# Editing a minibinder against a DUF6950 family protein

The target is a DUF6950 family protein from Sphingomonadales.

Target sequence: MGVPVRRDRKALIAFIEARAAMAHDFDGNDCVSFTMGAVAAQFGSHPEIGVRWHDERSAKRAIATLGGIEAATDARFARIAPHEAQFGDIAGVVDEETGFHLMLVEGQMLVAPGEAGLARLPRSRMVAAWRARGAVS

Starting binder sequence: MKTIKSILIEAILEILYAMYDFVENMMYRLYEREEEGGGSEKSKRKARFLQRIAYFLYEQIRILRKIKKQ

Here is the predicted structure of the unmutated complex.
Amino acid sequence: MGVPVRRDRKALIAFIEARAAMAHDFDGNDCVSFTMGAVAAQFGSHPEIGVRWHDERSAKRAIATLGGIEAATDARFARIAPHEAQFGDIAGVVDEETGFHLMLVEGQMLVAPGEAGLARLPRSRMVAAWRARGAVS
Amino acid sequence: MKTIKSILIEAILEILYAMYDFVENMMYRLYEREEEGGGSEKSKRKARFLQRIAYFLYEQIRILRKIKKQ
């Protein structure tokens, strides 16, 4: 079995608190950016994405280059059963308007940037989960 | 500037963080056994109990961090 996952809980909680009132923004605070920021807070780094974006148009191009958000997440993190997801892990949800997107597992809730700050959904809404980890190097 | 209240809350928070990590490590060990095919009803009940403990600990941490900021 592999090395146990170690996380910086204080850094993760501080990261979430710092973003509480920060609205969704394709320049650094979208579902992917927020989730990767949370991973980096916990582990000091996150796996490299390989593309960059700063607005909706470039974000759509980045997603297309990656083959979709779910595929990109599968390429970088180990998939786990939703019931195994812990605070700081990655959840996938499906929204009628935006399609598949990421949320951070926060215990009983999932959290991601929303219109006026962080938005939360019950963890029962996740359809996929991945174990968070830092960059391999 | 730190107060006596702030120093005490920080000490309690460190204990809560340590307790959370301990509970989470226990849950990881149970999930590892489950993936190896060794899961039982007792093991599943233990994992659910530990999860509830983790939720409680996180709520206490959030409350104390909020109080510390006031």

All structures and outcomes here are computational predictions of the interface, not measurements.

## Round 1: E34L

Problem: Binder Glu34, in helix 1, hydrogen-bonds to target His83 but sits near the similarly charged Glu84. Is E34L likely to gain or lose affinity?

Solution: Likely to lose a great deal. The binder can no longer be placed reliably. Losing the polar side chain may outweigh any relief from repulsion.

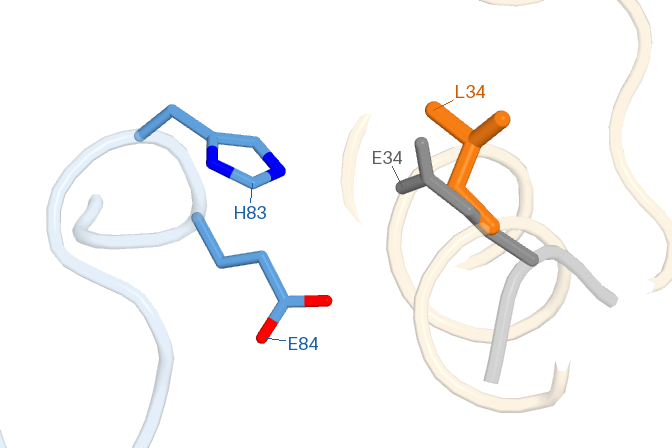
E34L beside target His83 and Glu84, with the old side chain gray, the new one orange and target residues blue. Only one of the repeated predictions is pictured each time, with dashes for its possible hydrogen bonds; some don't hold up in repeat predictions, and the text doesn't count them.

## Round 2: Y31K

Problem: Binder Tyr31, in helix 1, rests against target Glu84 and hydrogen-bonds to the backbone of His83. Is Y31K harmful or helpful to the complex?

Solution: Very harmful, in the prediction, and the binding geometry becomes uncertain. In this setting, a flexible lysine seems a poor substitute for the ring.

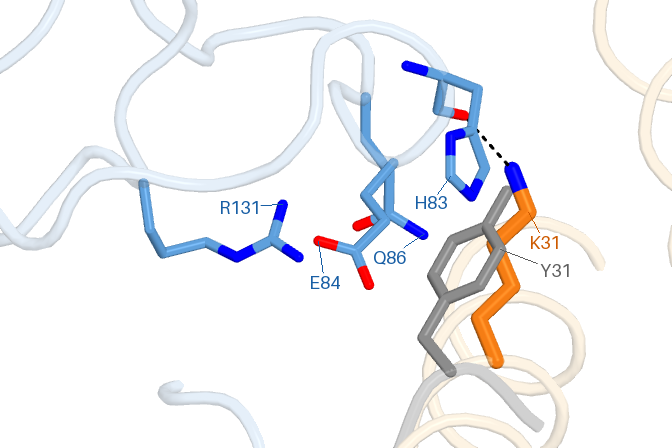
Y31K with target His83, Glu84, Gln86 and Arg131.

## Round 3: K69R

Problem: Binder Lys69, in helix 2, has no lasting contact with the target. True or false: K69R would cost some binding.

Solution: False; predicted binding improves, and K69R enters the parent sequence. Arg69 forms a salt bridge with target Glu17, perhaps because its broad guanidinium group reaches the carboxylate more readily.

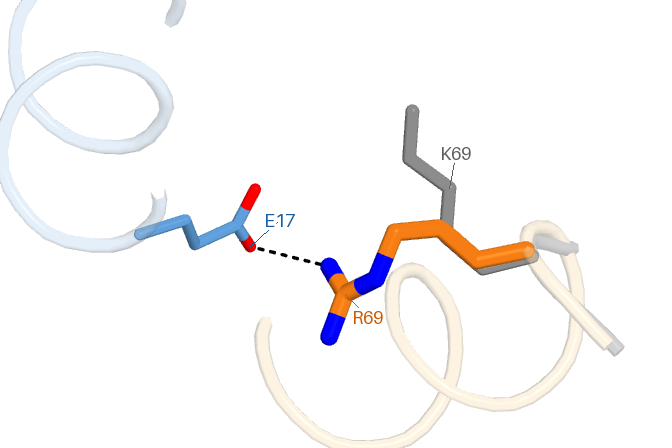
K69R with target Glu17.

## Round 4: E34A

Problem: In the new parent sequence, binder Glu34 remains near target Glu84 but lacks its hydrogen bond. Is binding increased, decreased or unchanged by E34A?

Solution: Sharply decreased, as modelled. Ala34 finds no consistent partner, and the binder shifts position. Glutamate's contacts do not explain so large a loss.

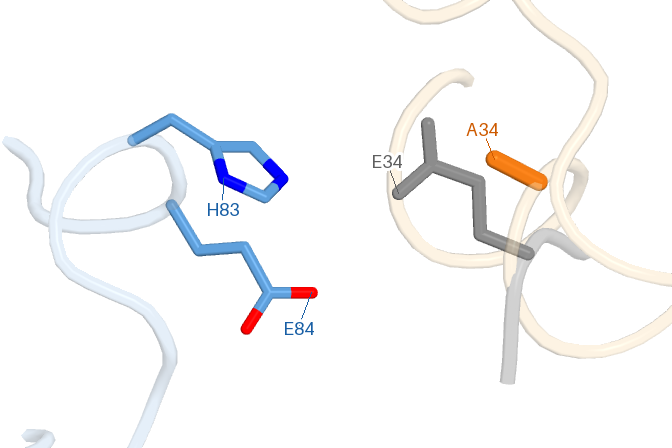
E34A with target His83 and Glu84.

## Round 5: E24D

Problem: Binder Glu24, in helix 1, forms a salt bridge with target Arg9 and lies against Gln86. How would you characterise binding after E24D?

Solution: Predicted binding is severely impaired, with no dependable placement of the binder. Aspartate keeps the charge but is one carbon shorter, so reach probably matters.

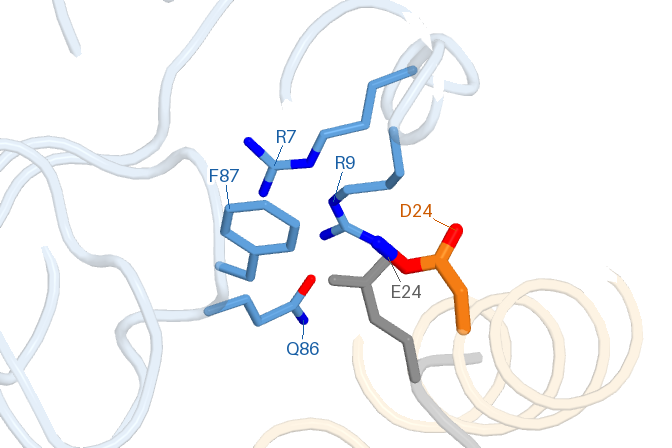
E24D with target Arg7, Arg9, Gln86 and Phe87.

## Round 6: R65Y

Problem: Binder Arg65, in helix 2, lies across target Ile13 and Glu17, forming a salt bridge with the latter. Is binding lower or higher after R65Y?

Solution: Expected binding is much lower, and no convincing arrangement emerges. The rigid ring may fit poorly where a flexible polar chain lay.

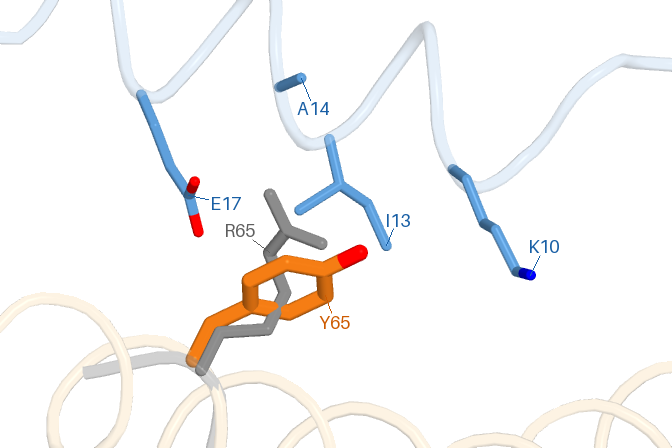
R65Y, overlaid on the earlier design's pose, with target Lys10, Ile13, Ala14 and Glu17.

## Round 7: Y31H

Problem: Binder Tyr31 still contacts target Glu84 and the His83 backbone. Is the Y31H variant likely to gain or lose affinity?

Solution: Likely to gain, and Y31H is kept. His31 gives up the hydrogen bond but stays against target Glu84. Binder Glu24 now presses against target Arg9 and gains hydrogen bonding to Gln86, suggesting that the smaller ring lets the helix seat better.

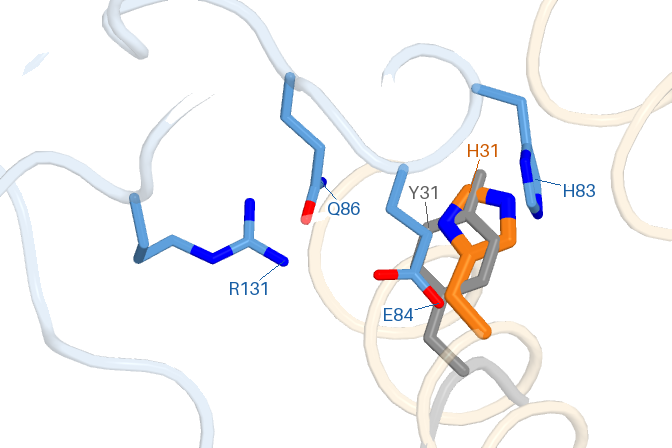
Y31H with target His83, Glu84, Gln86 and Arg131.

## Round 8: Y58F

Problem: Binder Tyr58, in helix 2, nestles against target Ile13, Phe87 and Glu106, hydrogen-bonding to the last. Does Y58F harm or help the complex?

Solution: It is predicted to harm it greatly. Phe58 still meets target Phe87 and Glu106 but loses Ile13 and the hydrogen bond. Binder Asn25 and Glu35 also lose their packing with target Pro4 and Glu84, respectively. The hydroxyl may anchor the wider fit.

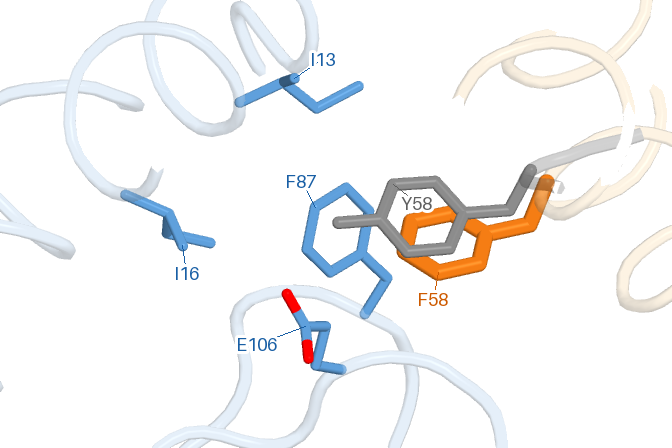
Y58F with target Ile13, Ile16, Phe87 and Glu106.

## Round 9: R62K

Problem: Binder Arg62, in helix 2, sits near another positive charge, target Arg120. True or false: R62K would weaken binding.

Solution: False; modelled binding is retained, and the parent sequence stands. Lys62 makes no persistent contact, so the apparent repulsion probably costs little.

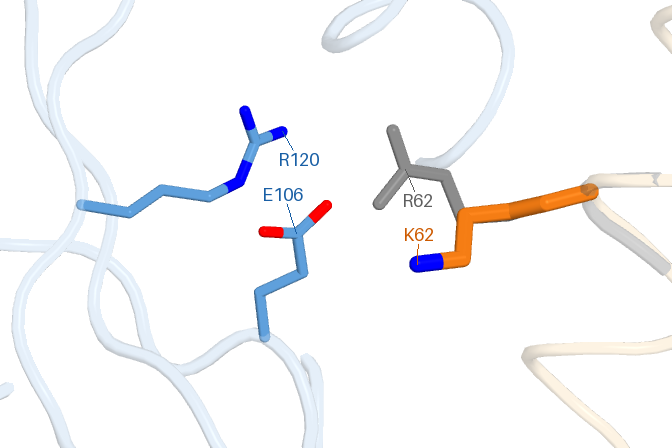
R62K with target Glu106 and Arg120.

## Round 10: E35R

Problem: Binder Glu35, in helix 1, touches target Glu84, acid against acid. Classify binding after E35R as increased, decreased or unchanged.

Solution: Increased, by prediction, and E35R joins the parent sequence. Arg35 forms a salt bridge with target Glu84. Turning repulsion into attraction is the likely benefit.

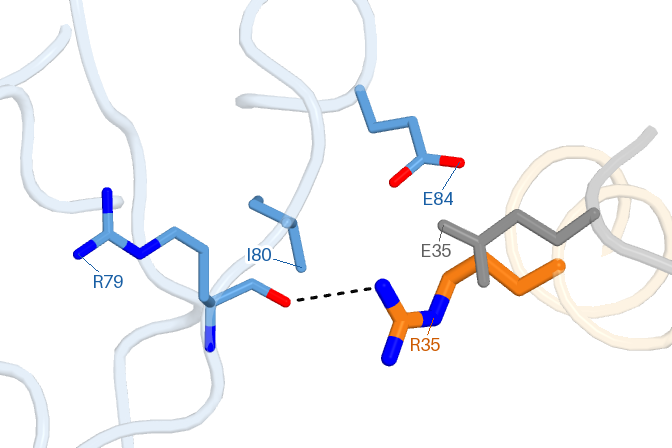
E35R with target Arg79, Ile80 and Glu84.

## Round 11: Y55D

Problem: Binder Tyr55, in helix 2, covers the target loop residues Gly107 and Gln108. Characterise the binding outcome of Y55D.

Solution: Computed binding is impaired. Asp55 touches and hydrogen-bonds to target Gln108 but leaves Gly107. The new bond apparently cannot replace a broad ring lying on the loop.

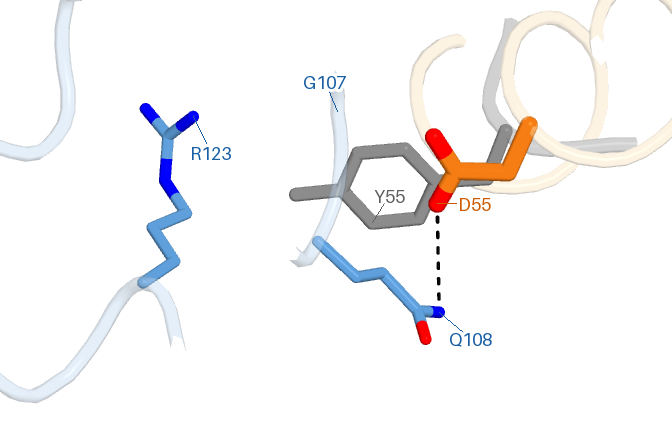
Y55D with target Gly107, Gln108 and Arg123.

## Round 12: M27R and H31K

Problem: In helix 1, binder Met27 leans on target Gln86, and binder His31 on target Glu84. Is binding lower or higher with both M27R and H31K?

Solution: Neither; predicted binding is essentially the same, and the pair is not kept. Arg27 preserves the contact with target Gln86, while Lys31 only grazes target His83 and Glu84. Lysine fares far better than in round 2, but M27R and the intervening edits make it impossible to say why.

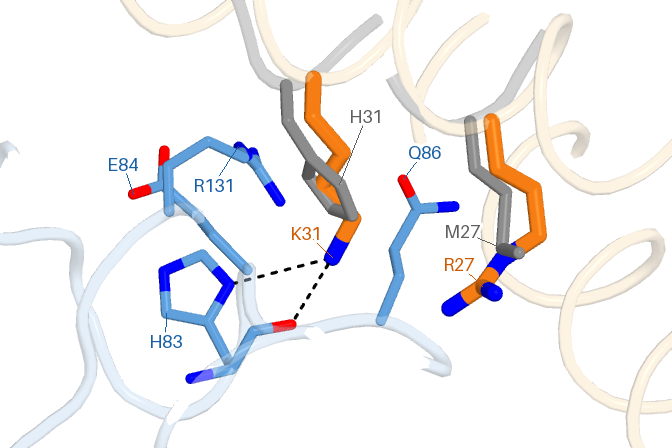
H31K and M27R with target His83, Glu84, Gln86 and Arg131.

## Round 13: Y20F and Y28G

Problem: In helix 1, binder Tyr20 rests on target Arg9 and Phe87. Binder Tyr28 touches target Pro4 and Arg131 and makes a backbone hydrogen bond to Gln86. Are Y20F and Y28G together likely to gain or lose affinity?

Solution: Likely to gain, and both enter the parent sequence. Phe20 keeps the same partners, while Gly28 retains only the backbone bond. Shedding an unneeded hydroxyl or a bulky side chain could ease the fit, but neither edit can be credited alone.

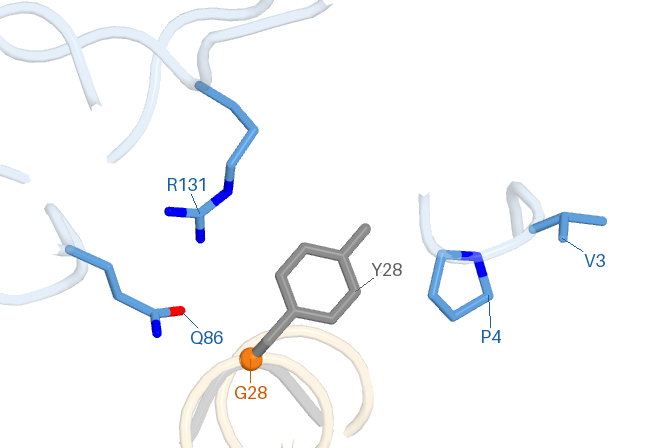
Y28G with target Val3, Pro4, Gln86 and Arg131.

## Round 14: Q51R

Problem: Binder Gln51, in helix 2, just brushes target His83 and Arg123. Is Q51R harmful or helpful?

Solution: Neither; it is modelled as roughly neutral and is not kept. Arg51 hydrogen-bonds to the backbone of target His83, but repulsion from target Arg123 may cancel the benefit.

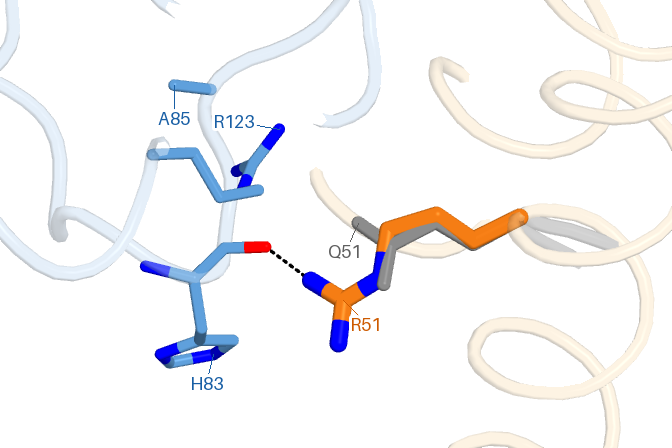
Q51R with target His83, Ala85 and Arg123.

## Round 15: N25D

Problem: Binder Asn25, in helix 1, hydrogen-bonds to target Arg9. True or false: N25D would cost some binding.

Solution: False; computed binding holds, and the parent sequence stays. Asp25 forms salt bridges with target Arg6 and Arg9, possibly offset by the cost of stripping water from charged groups.

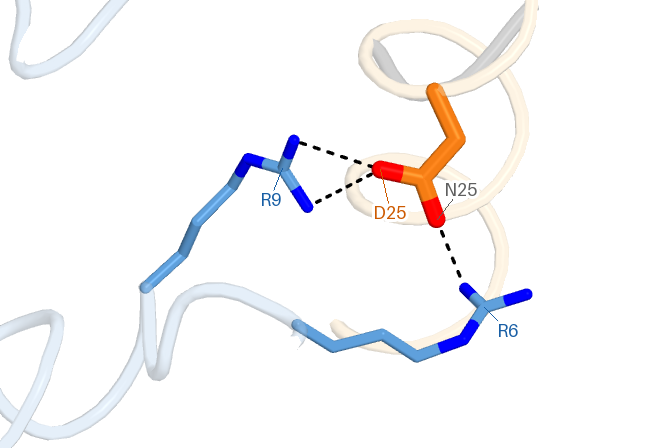
N25D with target Arg6 and Arg9.

## Round 16: K46A

Problem: Binder Lys46, in helix 2, has no regular target partner. Does K46A leave binding increased, decreased or unchanged?

Solution: About unchanged in the prediction, so the edit is dropped. Ala46 is equally unengaged, as expected for a position away from the interface.

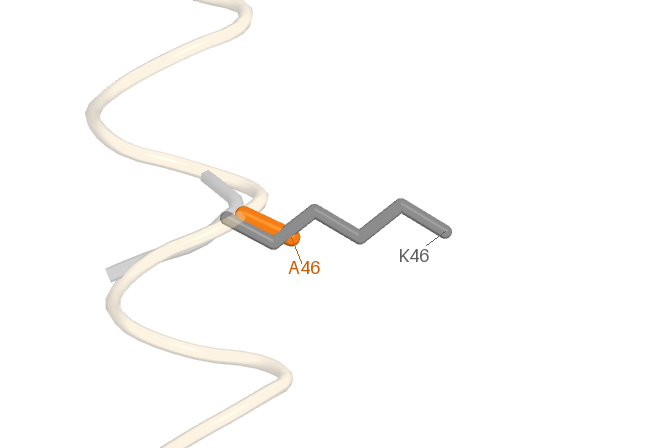
K46A, with no target residue near enough to draw.

## Round 17: R65N

Problem: Binder Arg65 still lies against target Ile13 and pairs with Glu17. What is the binding outcome of R65N?

Solution: Predicted binding is about unchanged, and arginine stays. Asn65 touches and hydrogen-bonds to target Glu17, while binder Tyr17, Phe20 and Ile61 pick up contact with target Ile13. This may compensate for the lost salt bridge and packing.

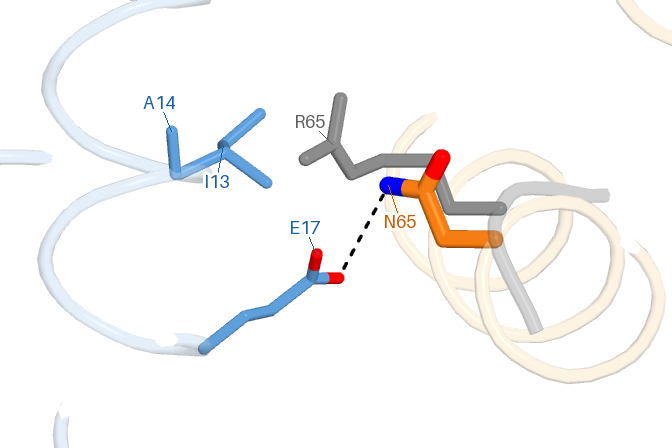
R65N with target Ile13, Ala14 and Glu17.

## Round 18: N25D and Q51R

Problem: Binder Asn25 hydrogen-bonds to target Arg9, and binder Gln51 skims target His83 and Arg123. Is binding lower or higher when N25D and Q51R are combined?

Solution: Neither; expected binding is much the same, and the parent sequence stands. Asp25 again pairs with target Arg6 and Arg9, and Arg51 bonds to the target's His83 backbone near Arg123. The same trade-offs probably apply.

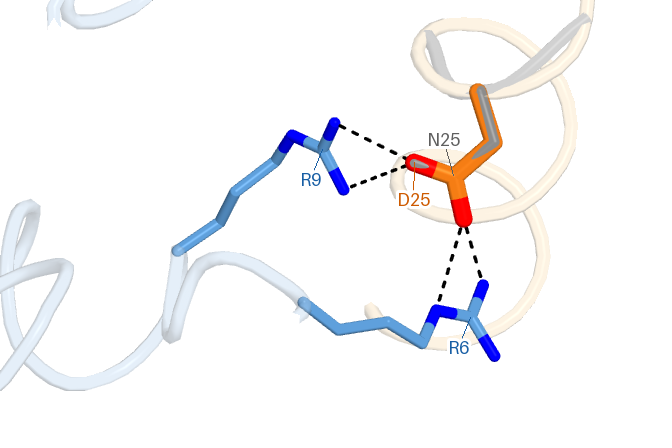
N25D with target Arg6 and Arg9.

## Round 19: F20H and I61P

Problem: Binder Phe20 sits against target Arg9 and Phe87, while binder Ile61, in helix 2, lightly touches target Ile13. Is a variant with F20H and I61P likely to gain or lose affinity?

Solution: Likely to lose. His20 keeps only target Phe87, and Pro61 has no stable contact. Binder Tyr58 and Arg65 leave target Ile13, and binder Glu24 loses its hydrogen bond to the target's Phe87 backbone. Binder Tyr17 and Tyr55 do gain contacts with target Ile13 and Arg123, respectively. Proline may distort the helix, and histidine may be too polar, but their effects cannot be separated.

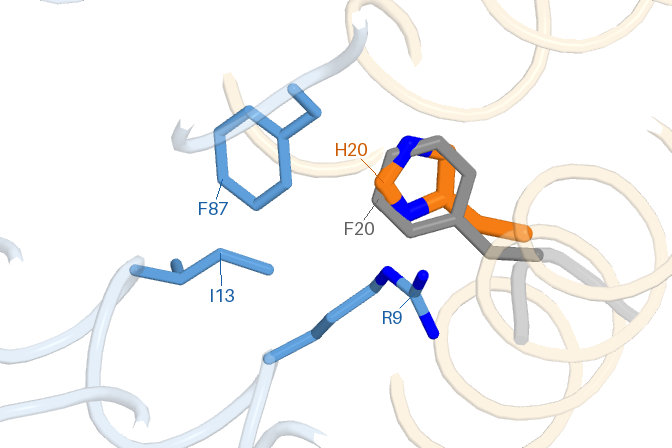
F20H with target Arg9, Ile13 and Phe87.

## The final design: Y20F, Y28G, Y31H, E35R and K69R

The best design is the parent sequence from round 13, predicted to bind far better than the start and modelled with a confident interface.

Final sequence: MKTIKSILIEAILEILYAMFDFVENMMGRLHEREREGGGSEKSKRKARFLQRIAYFLYEQIRILRKIKRQ

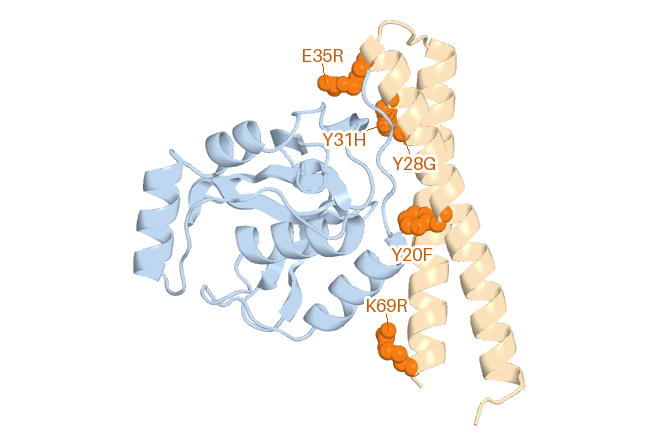
The final complex, with the target pale blue, the binder pale orange and side chains that differ from the start as orange spheres.

## What this target wants

On binder helix 1, the predictions favor a full-length glutamate at 24, reaching target Arg9, Gln86 and the Phe87 backbone. They favor a compact histidine at 31 and a positive arginine at 35, both facing target Glu84. Phenylalanine at 20, against target Arg9 and Phe87, and glycine at 28 are supported as a pair. Glutamate at 34 is preferred to leucine or alanine, for unclear reasons.

On helix 2, they favor tyrosine at 58, with its ring against target Ile13 and Phe87 and its hydroxyl bonded to Glu106, and a broad ring at 55 over target Gly107 and Gln108. Target Glu17 suits arginine at binder position 69 and a polar partner, arginine or asparagine, at 65.

The predictions argue against shortening binder Glu24, removing the Tyr58 hydroxyl, placing aspartate at 55 or tyrosine at 65, and combining histidine at 20 with proline at 61. Lysine at 31 is risky, and extra polar contacts at 25 and 51 bring no clear predicted gain.